The target was a GAF domain-containing protein from the Terrabacteria group, possibly one domain of the full protein: MSMNDILLNQVNSLSKEEDLIAALSNVSALLNEHFTSINWIGFYFLKQDALVLGPFQGKVACSKIKLTEGVCGHCATTKHSIIVDNVHEFKGHIACDNASNSELVVPILHNNEVLALIDVDSYKYANFHLEDQLLLEEVANILAKNQYQNFVCYNQL

The starting design was a 78-residue minibinder: DKYFAMSVEDFAEYVKESAEFRIESNGKKGGTLADVVQAYVKFYEDRYKNPAFSKSEKADIKEKVELLKKLRDEFAAQ

Modelled complex:
């Protein structure tokens, strides 16, 4: 069983928790242990017209991101994962953490609907690669399958 | 039980669009379209080997991998 399979089995187990915040909190902690050279990993919920901070690991972050702002806004509007090798070159970048130099953002999708985002930041340039994107897309797939109704209910609050 | 939170058709379109988006965003550093799709093929071929999946989940993965191989080959022919 590969290292990825071990991680993804753990994500699947943790994501069956009935409480959405508890599930995402533990998944964020698990992912934070897995990735090296990162300084932030967490979730943003797509609530109506904005992205709202969910469970995370790292320093204080933006509580709310407009859909017109940052890598996260671009991910939410395009519905596609984004690797940014240098966040300082990204048009519309917002700096929630001045130490961040590269970023990976992955949408949590269900039937082409964005429920939330997984956002990962690194103090290194070009820290993230396609393999990291694919792994987090599979995490997102597992979360969408196991937590769909909880995402929908929470996002309406 | 489906393995993915999207239909077979939506999955193939998502991967196609994801590959195109990556190349557009990264230029030549993104590789070729076929290279990106091949990365998805390899990822899900490896996932298919996981014994924890049910028969129906493995079938869903396999069907989607076969669509991805067709997409990869179409891009490689361009």
């Amino acid at each position: 069983m590969s290292m990825n399979d071990i991680l993804l089995n753990q994500v699947n187990s943790l994501s069956k928790e009935e409480d959405l915040i508890a599930a995402l909190s533990n998944v964020s902690a698990l992912l934070n242990e897995h990735f090296t050279s990162i300084n932030w990993i967490g979730f943003y919920f797509l609530k109506q017209d904005a992205l709202v901070l969910g469970p995370f690991q790292g320093k204080v972050a933006c509580s709310k991101i407009k859909l017109t702002e940052g890598v996260c806004g671009h991910c939410a509007t395009t519905k596609h994962s984004i690797i940014v090798d240098n966040v300082h070159e990204f048009k519309g970048h917002i700096a929630c953490d001045n130490a961040s130099n590269s970023e990976l953002v992955v949408p949590i999708l269900h039937n082409n609907e964005v429920l939330a985002l997984i956002d990962v930041d690194s103090y290194k340039y070009a820290n993230f690669h396609l393999e990291d994107q694919l792994l987090l897309e599979e995490v997102a797939n597992i979360l969408a399958k196991n937590q769909y109704q909880n995402f929908v209910c929470y996002n309406q609050l | 039980d489906k393995y993915f939170a999207m239909s077979v058709e939506d999955f193939a379109e998502y991967v196609k669009e994801s590959a195109e988006f990556r190349i557009e965003s990264n230029g030549k550093k993104g590789g070729t379209l076929a290279d990106v799709v091949q990365a998805y093929v390899k990822f899900y071929e490896d996932r298919y080997k996981n014994p924890a999946f049910s028969k129906s989940e493995k079938a869903d993965i396999k069907e989607k991998v076969e669509l991805l191989k067709k997409l990869r080959d179409e891009f490689a022919a361009q």

The site combined a helical stretch of the target, bearing L130, L134, L135, E137, E138, N141 and K145, with strands and loops that included H80, I82, I83, D85, L109 and N111. The target's D5 and L8 lay on another helix. The binder met this surface mainly with its N-terminal loop and first two helices. All structures and binding outcomes here were computed, and none was measured in an experiment. Each trial altered the reference, meaning the best design so far, and was compared with it. Replacements always refer to binder residues.

Trial 1 made the replacement K29Y in a binder loop, where the lysine formed a salt bridge with the target's D85. Predicted binding was essentially unchanged, and the starting design remained the reference. The tyrosine found no lasting contact, which suggested that this salt bridge contributed little.

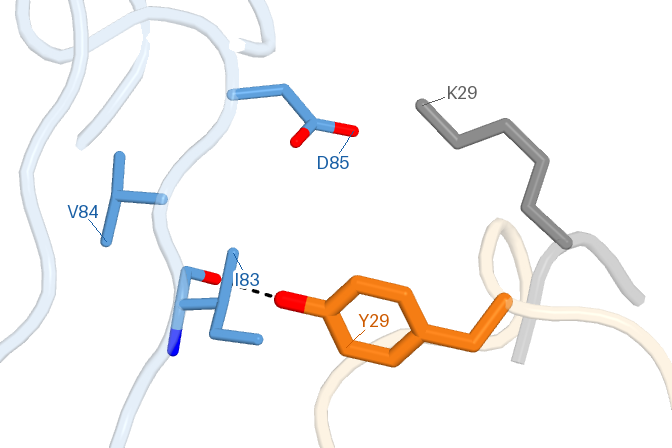
K29Y beside the target's I83, V84 and D85, with the old side chain in gray, the new one in orange and target residues in blue. Here and below, any dashes link polar atoms that lie close in one sampled model; some don't hold up in repeat predictions, and the text doesn't count them.

Trial 2 introduced N26R in helix 1, where the asparagine only grazed the target's I83. The result was a predicted gain, and this design became the reference. The arginine lay against I83, hydrogen-bonded to its backbone and formed a salt bridge with the target's D85. Its length probably let it cross a gap that asparagine could not, bringing a positive charge to the carboxylate.

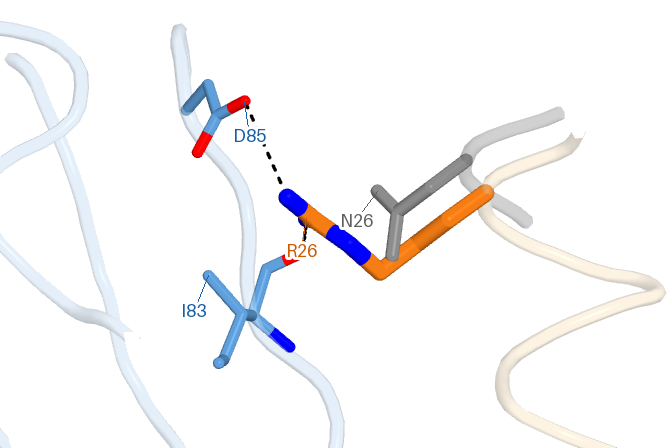
N26R with the target's I83 and D85.

Trial 3 tested E57L in helix 3, at a glutamate that paired with the target's K145. Computed binding stayed level, and the reference was kept. Leucine made only glancing contact with K145, so this ion pair also seemed dispensable. Exposed charges often gain little by pairing, because water already solvates them well.

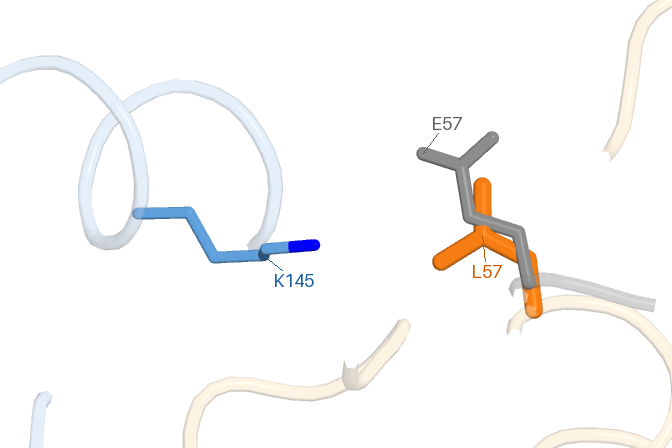
E57L with the target's K145.

Trial 4 combined F4L, Y14H, R26Y and Y44R. On the target, the old F4 brushed E138 and N141, Y14 rested on L109 and hydrogen-bonded to E137, R26 engaged I83 and D85, and Y44 hydrogen-bonded to E138. The design was predicted to bind far more weakly and was dropped. L4 and H14 had no persistent contacts, R44 scarcely reached E138, and Y26 kept I83 but lost the salt bridge. With several polar links gone together, no single replacement could be blamed.

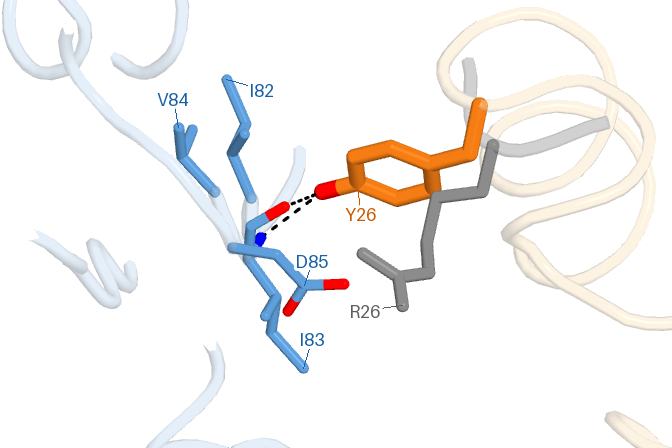
R26Y with the target's I82, I83, V84 and D85.

Trial 5 brought together K2M, R22L, K29D and E57D. The backbone of K2 hydrogen-bonded to the target's K145, R22 leaned on its L130, and K29 and E57 paired with its D85 and K145. Computed binding went down, and the reference stood. M2 and L22 preserved the old contacts, but neither aspartate held a partner, and the binder's R26 lost its hydrogen bond to I83. Since each salt bridge had been dispensable alone, the cost may have come from losing both, or from placing a negative charge near D85.

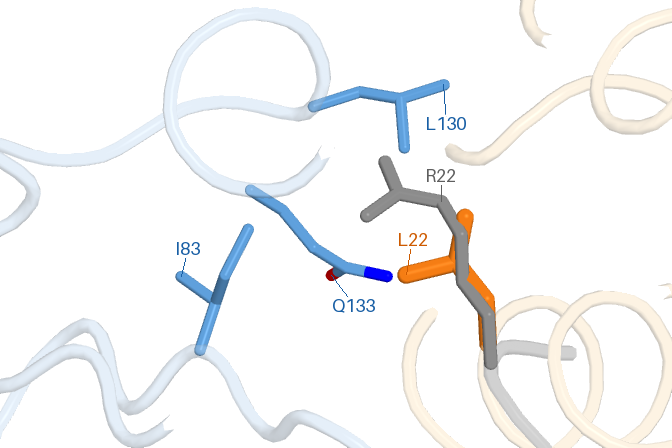
R22L with the target's I83, L130 and Q133.

Trial 6 made the replacements Y14D, E17K, R47L and N50R. Y14 contacted the target's L109 and E137, while E17 skimmed its H80. R47 formed salt bridges with the target's D5 and E138 and lay on L8, and N50 touched its D5 and N9. A large predicted loss followed, and the design was set aside. The complex could not be modelled with confidence, so no new contacts could be read. An aspartate near E137 and the removal of the arginine's charge were both plausible, unproven causes.

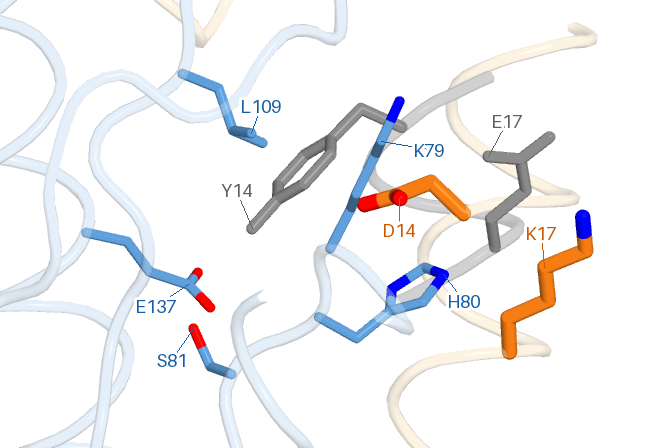
Y14D and E17K with the target's K79, H80, S81, L109 and E137.

Trial 7 changed that helix 2 arginine alone, with R47S, at its position between the target's D5, L8 and E138. The variant was a poorer predicted binder and was not kept. Serine retained only a faint contact with D5, and the binder's Y14 also lost touch with E137. Arginine probably suited this spot because its charged tip served two carboxylates while its aliphatic stem covered a leucine.

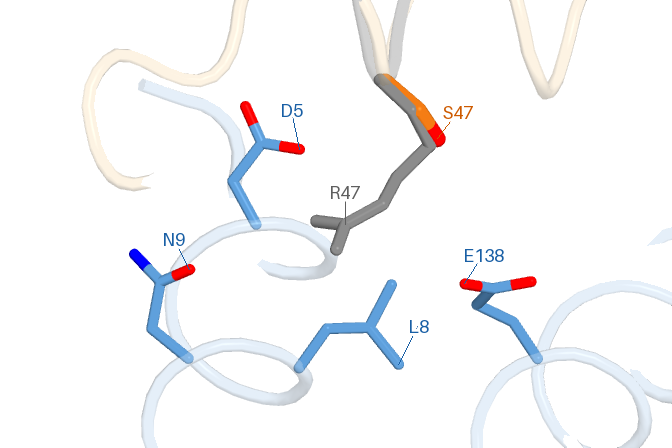
R47S with the target's D5, L8, N9 and E138.

Trial 8 placed K2S in the N-terminal loop, where the lysine's backbone bonded to the target's K145. There was no clear predicted change, so the reference remained. Serine made the same hydrogen bond, as might be expected of a contact that needs only the main chain.

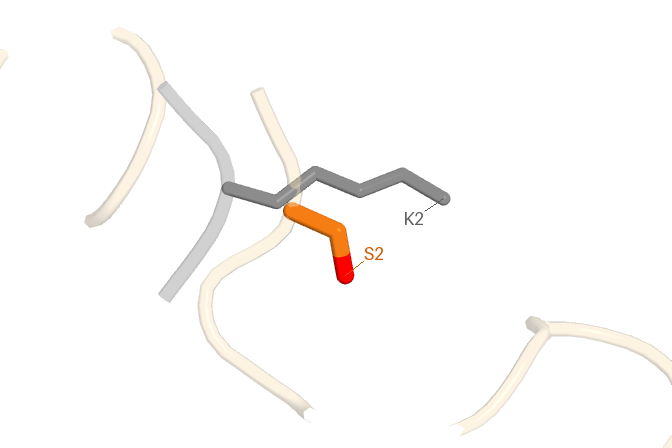
K2S, with no target residue near enough to be drawn.

Trial 9 tried E17S in helix 1, where the glutamate hardly reached the target's H80. The design was predicted to bind about as tightly as the reference, which was retained. Serine's contact with H80 was equally marginal, suggesting that the glutamate had offered the interface little.

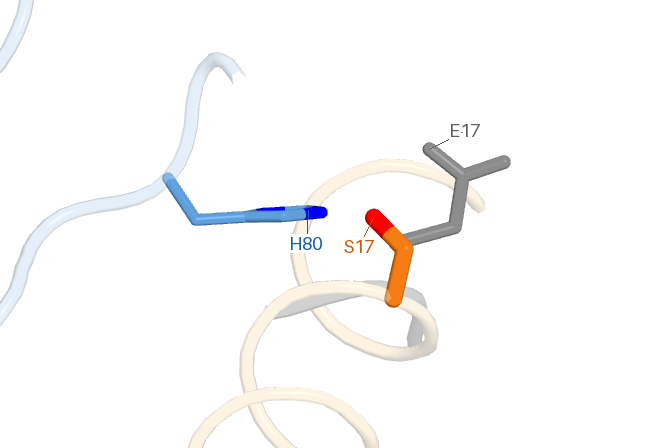
E17S with the target's H80.

Trial 10 combined K2S, E9K, Y14H and P51A. K2 made its backbone bond to the target's K145, E9 had no regular partner, Y14 contacted the target's L109 and E137, and P51 touched its M1. Computed binding held steady, and the reference did not change. S2 kept the backbone bond, K9 and A51 made no stable contacts, and H14 stayed on L109 while losing E137. The binder's A5 gained contacts with H110, N111 and A144, which may have compensated. In this setting, at least, a smaller ring was tolerated at position 14.

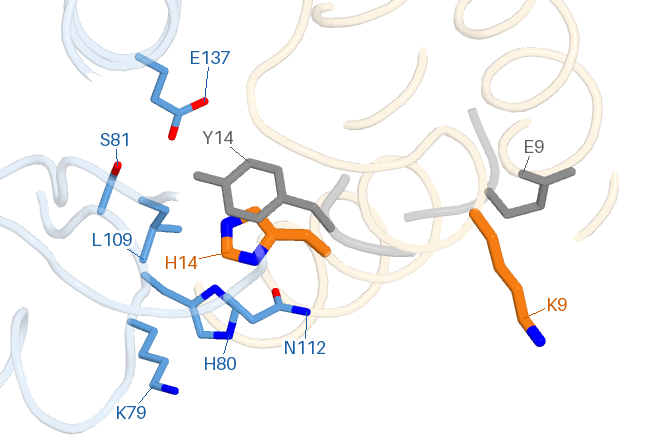
Y14H and E9K with the target's K79, H80, S81, L109, N112 and E137.

Trial 11 tested R26Y by itself, replacing the arginine that engaged the target's I83 and D85. This gave a predicted loss, and the arginine was kept. Tyrosine reproduced both the packing and the backbone hydrogen bond at I83, but offered D85 a neutral hydrogen bond in place of a salt bridge. The comparison pointed to charge as an important part of the arginine's advantage.

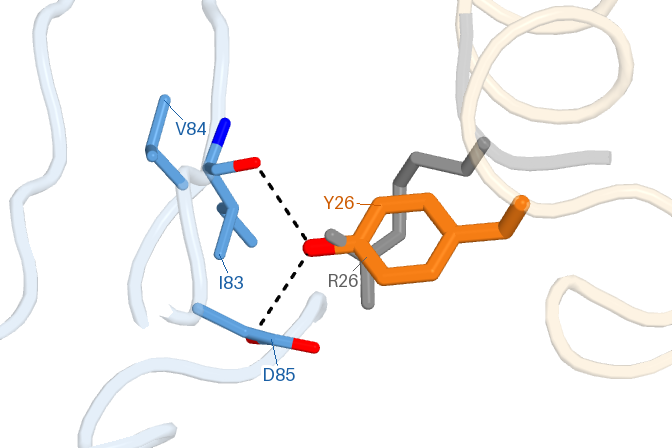
R26Y with the target's I83, V84 and D85.

Trial 12 reversed a charge with K2E, at the residue whose backbone bonded to the target's K145. The variant was an equivalent predicted binder and left the reference in place. Glutamate kept the backbone bond and formed no salt bridge with K145. As with serine, the side chain appeared to matter little.

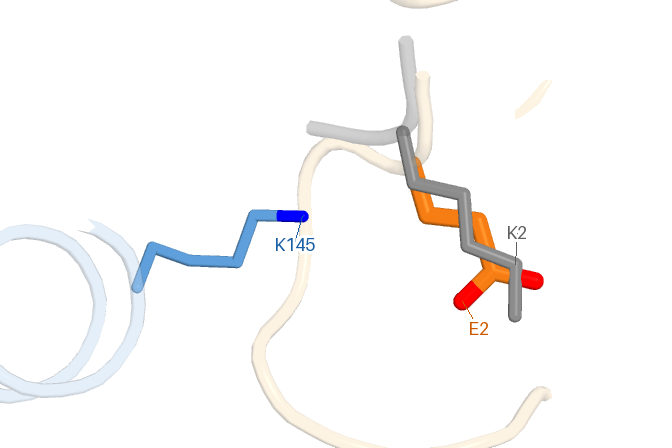
K2E with the target's K145.

Trial 13 introduced Y40S in helix 2, where the tyrosine lay across the target's L134 and E137 and hydrogen-bonded to the latter. The design was predicted to bind more weakly and was not carried forward. Serine just reached L134, and the binder's Y14 and Y44 also lost contacts with E137 and E138, respectively. Although serine has a hydroxyl, it probably lacked the reach to deliver it to E137 and the bulk to cover the leucine.

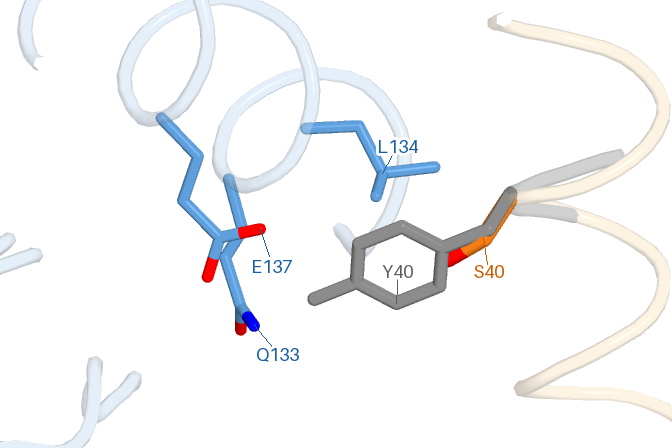
Y40S with the target's Q133, L134 and E137.

Trial 14 made the replacements Y3F, E17S, F21Y and F43Y. On the target, Y3 lay against E138 and hydrogen-bonded to it, E17 grazed H80, F21 rested on T78, H80 and I82, and F43 covered L134, L135 and E138. Computed binding went up, and this design became the reference. F3 still lay on E138 and made backbone bonds to N141 and K145, S17 remained peripheral, and Y21 kept H80 and I82. Y43 preserved its packing and added a hydrogen bond to E138, while the binder's Y44 lost its own. R26 left I83 but held D85. A ring able to cover leucines and bond to a neighboring glutamate plausibly helped, although the credit belonged to the set as a whole.

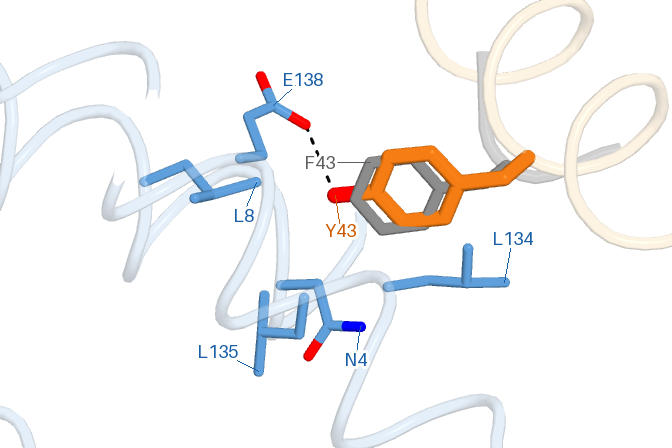
F43Y with the target's N4, L8, L134, L135 and E138.

Trial 15 combined the reversions S17E, Y21F and Y43F with S18G. S17 brushed the target's T78 and H80, S18 hydrogen-bonded to its Q133, Y21 sat on its H80 and I82, and Y43 covered its L134 and L135 while bonding to E138. The outcome was a predicted loss, so the reference stayed. E17 now lay on H80, and F21 added contacts with H74 and T78, but G18 and F43 lost their hydrogen bonds. The extra packing apparently did not make up for the missing polar contacts, and glycine may also have loosened helix 1.

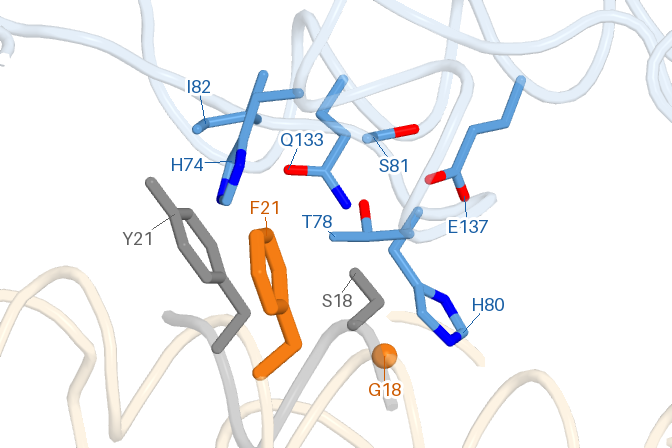
Y21F and S18G with the target's H74, T78, H80, S81, I82, Q133 and E137.

Trial 16 tested Y21R, R26Q, V36I and Y40H. On the target, Y21 contacted H80 and I82, R26 paired with D85, V36 skimmed L130, and Y40 covered L134 while bonding to Q133 and E137. The variant was a much poorer predicted binder and was discarded. R21 touched T78 and H80 but left I82, Q26 lost the salt bridge, I36 added nothing, and H40 kept only L134. The losses at positions 26 and 40 agreed with the earlier single replacements, though their shares here could not be separated.

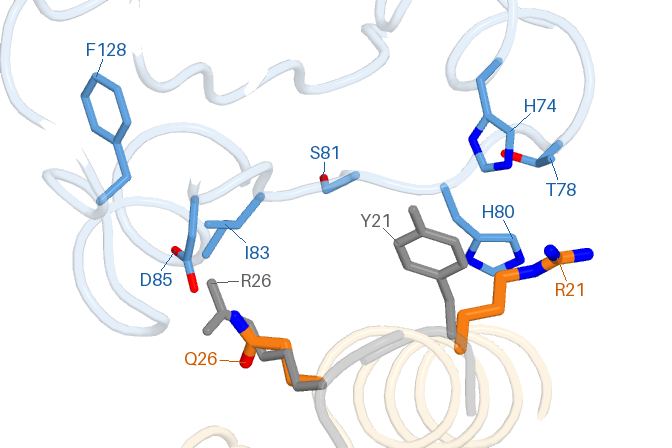
Y21R and R26Q with the target's H74, T78, H80, S81, I83, D85 and F128.

Trial 17 combined K2D, F3W, D10S and Y43K. K2 and F3 made backbone bonds to the target's K145, and F3 also contacted its E138 and N141. D10 lay against the target's N111, and Y43 spanned its L134, L135 and E138. Computed binding fell sharply, and the reference was retained. D2 kept its bond, W3 held N141 but exchanged E138 and K145 for I142, and S10 lost N111. K43 gained a salt bridge with E138 but no longer covered L135. The new ion pair evidently did not offset the combined losses, which may have included poorer burial of the leucines.

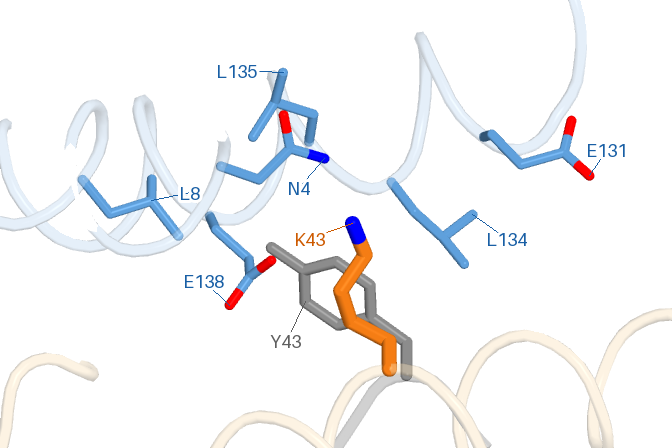
Y43K with the target's N4, L8, E131, L134, L135 and E138.

The best design overall came from trial 14. It carried Y3F, E17S, F21Y, N26R and F43Y, had a confidently modelled interface, and was predicted to bind far more tightly than the starting design. Its sequence was: DKFFAMSVEDFAEYVKSSAEYRIESRGKKGGTLADVVQAYVKYYEDRYKNPAFSKSEKADIKEKVELLKKLRDEFAAQ

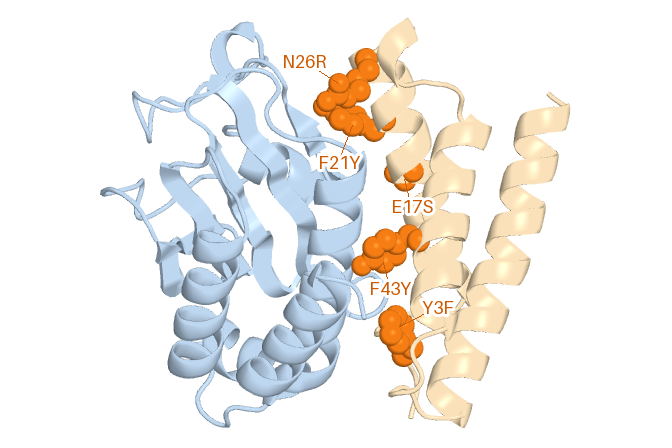
The final complex, with the target in pale blue, the binder in pale orange and side chains that differ from the start as orange spheres.

The predictions favored a binder that covered the target's leucines while supplying partners for its acidic residues. The clearest support, from single replacements, was for arginine at binder position 26 facing D85, arginine at 47 spanning D5, L8 and E138, and tyrosine at 40 covering L134 and bonding to E137. Less direct evidence, from combined replacements, favored tyrosine at 43 over L134, L135 and E138, an aromatic ring at 21 against H80 and I82, a ring at 14 against L109, and serine at 18 beside Q133. The binder's N-terminal loop held N111, N141 and K145 largely through backbone bonds, and positions 2, 17, 29 and 57 each tolerated a change on their own. The predictions argued against shortening the side chains at 40 and 47 or removing the charge at 26 and, more tentatively, against placing acids near the target's carboxylates or trading aromatic packing for an ion pair.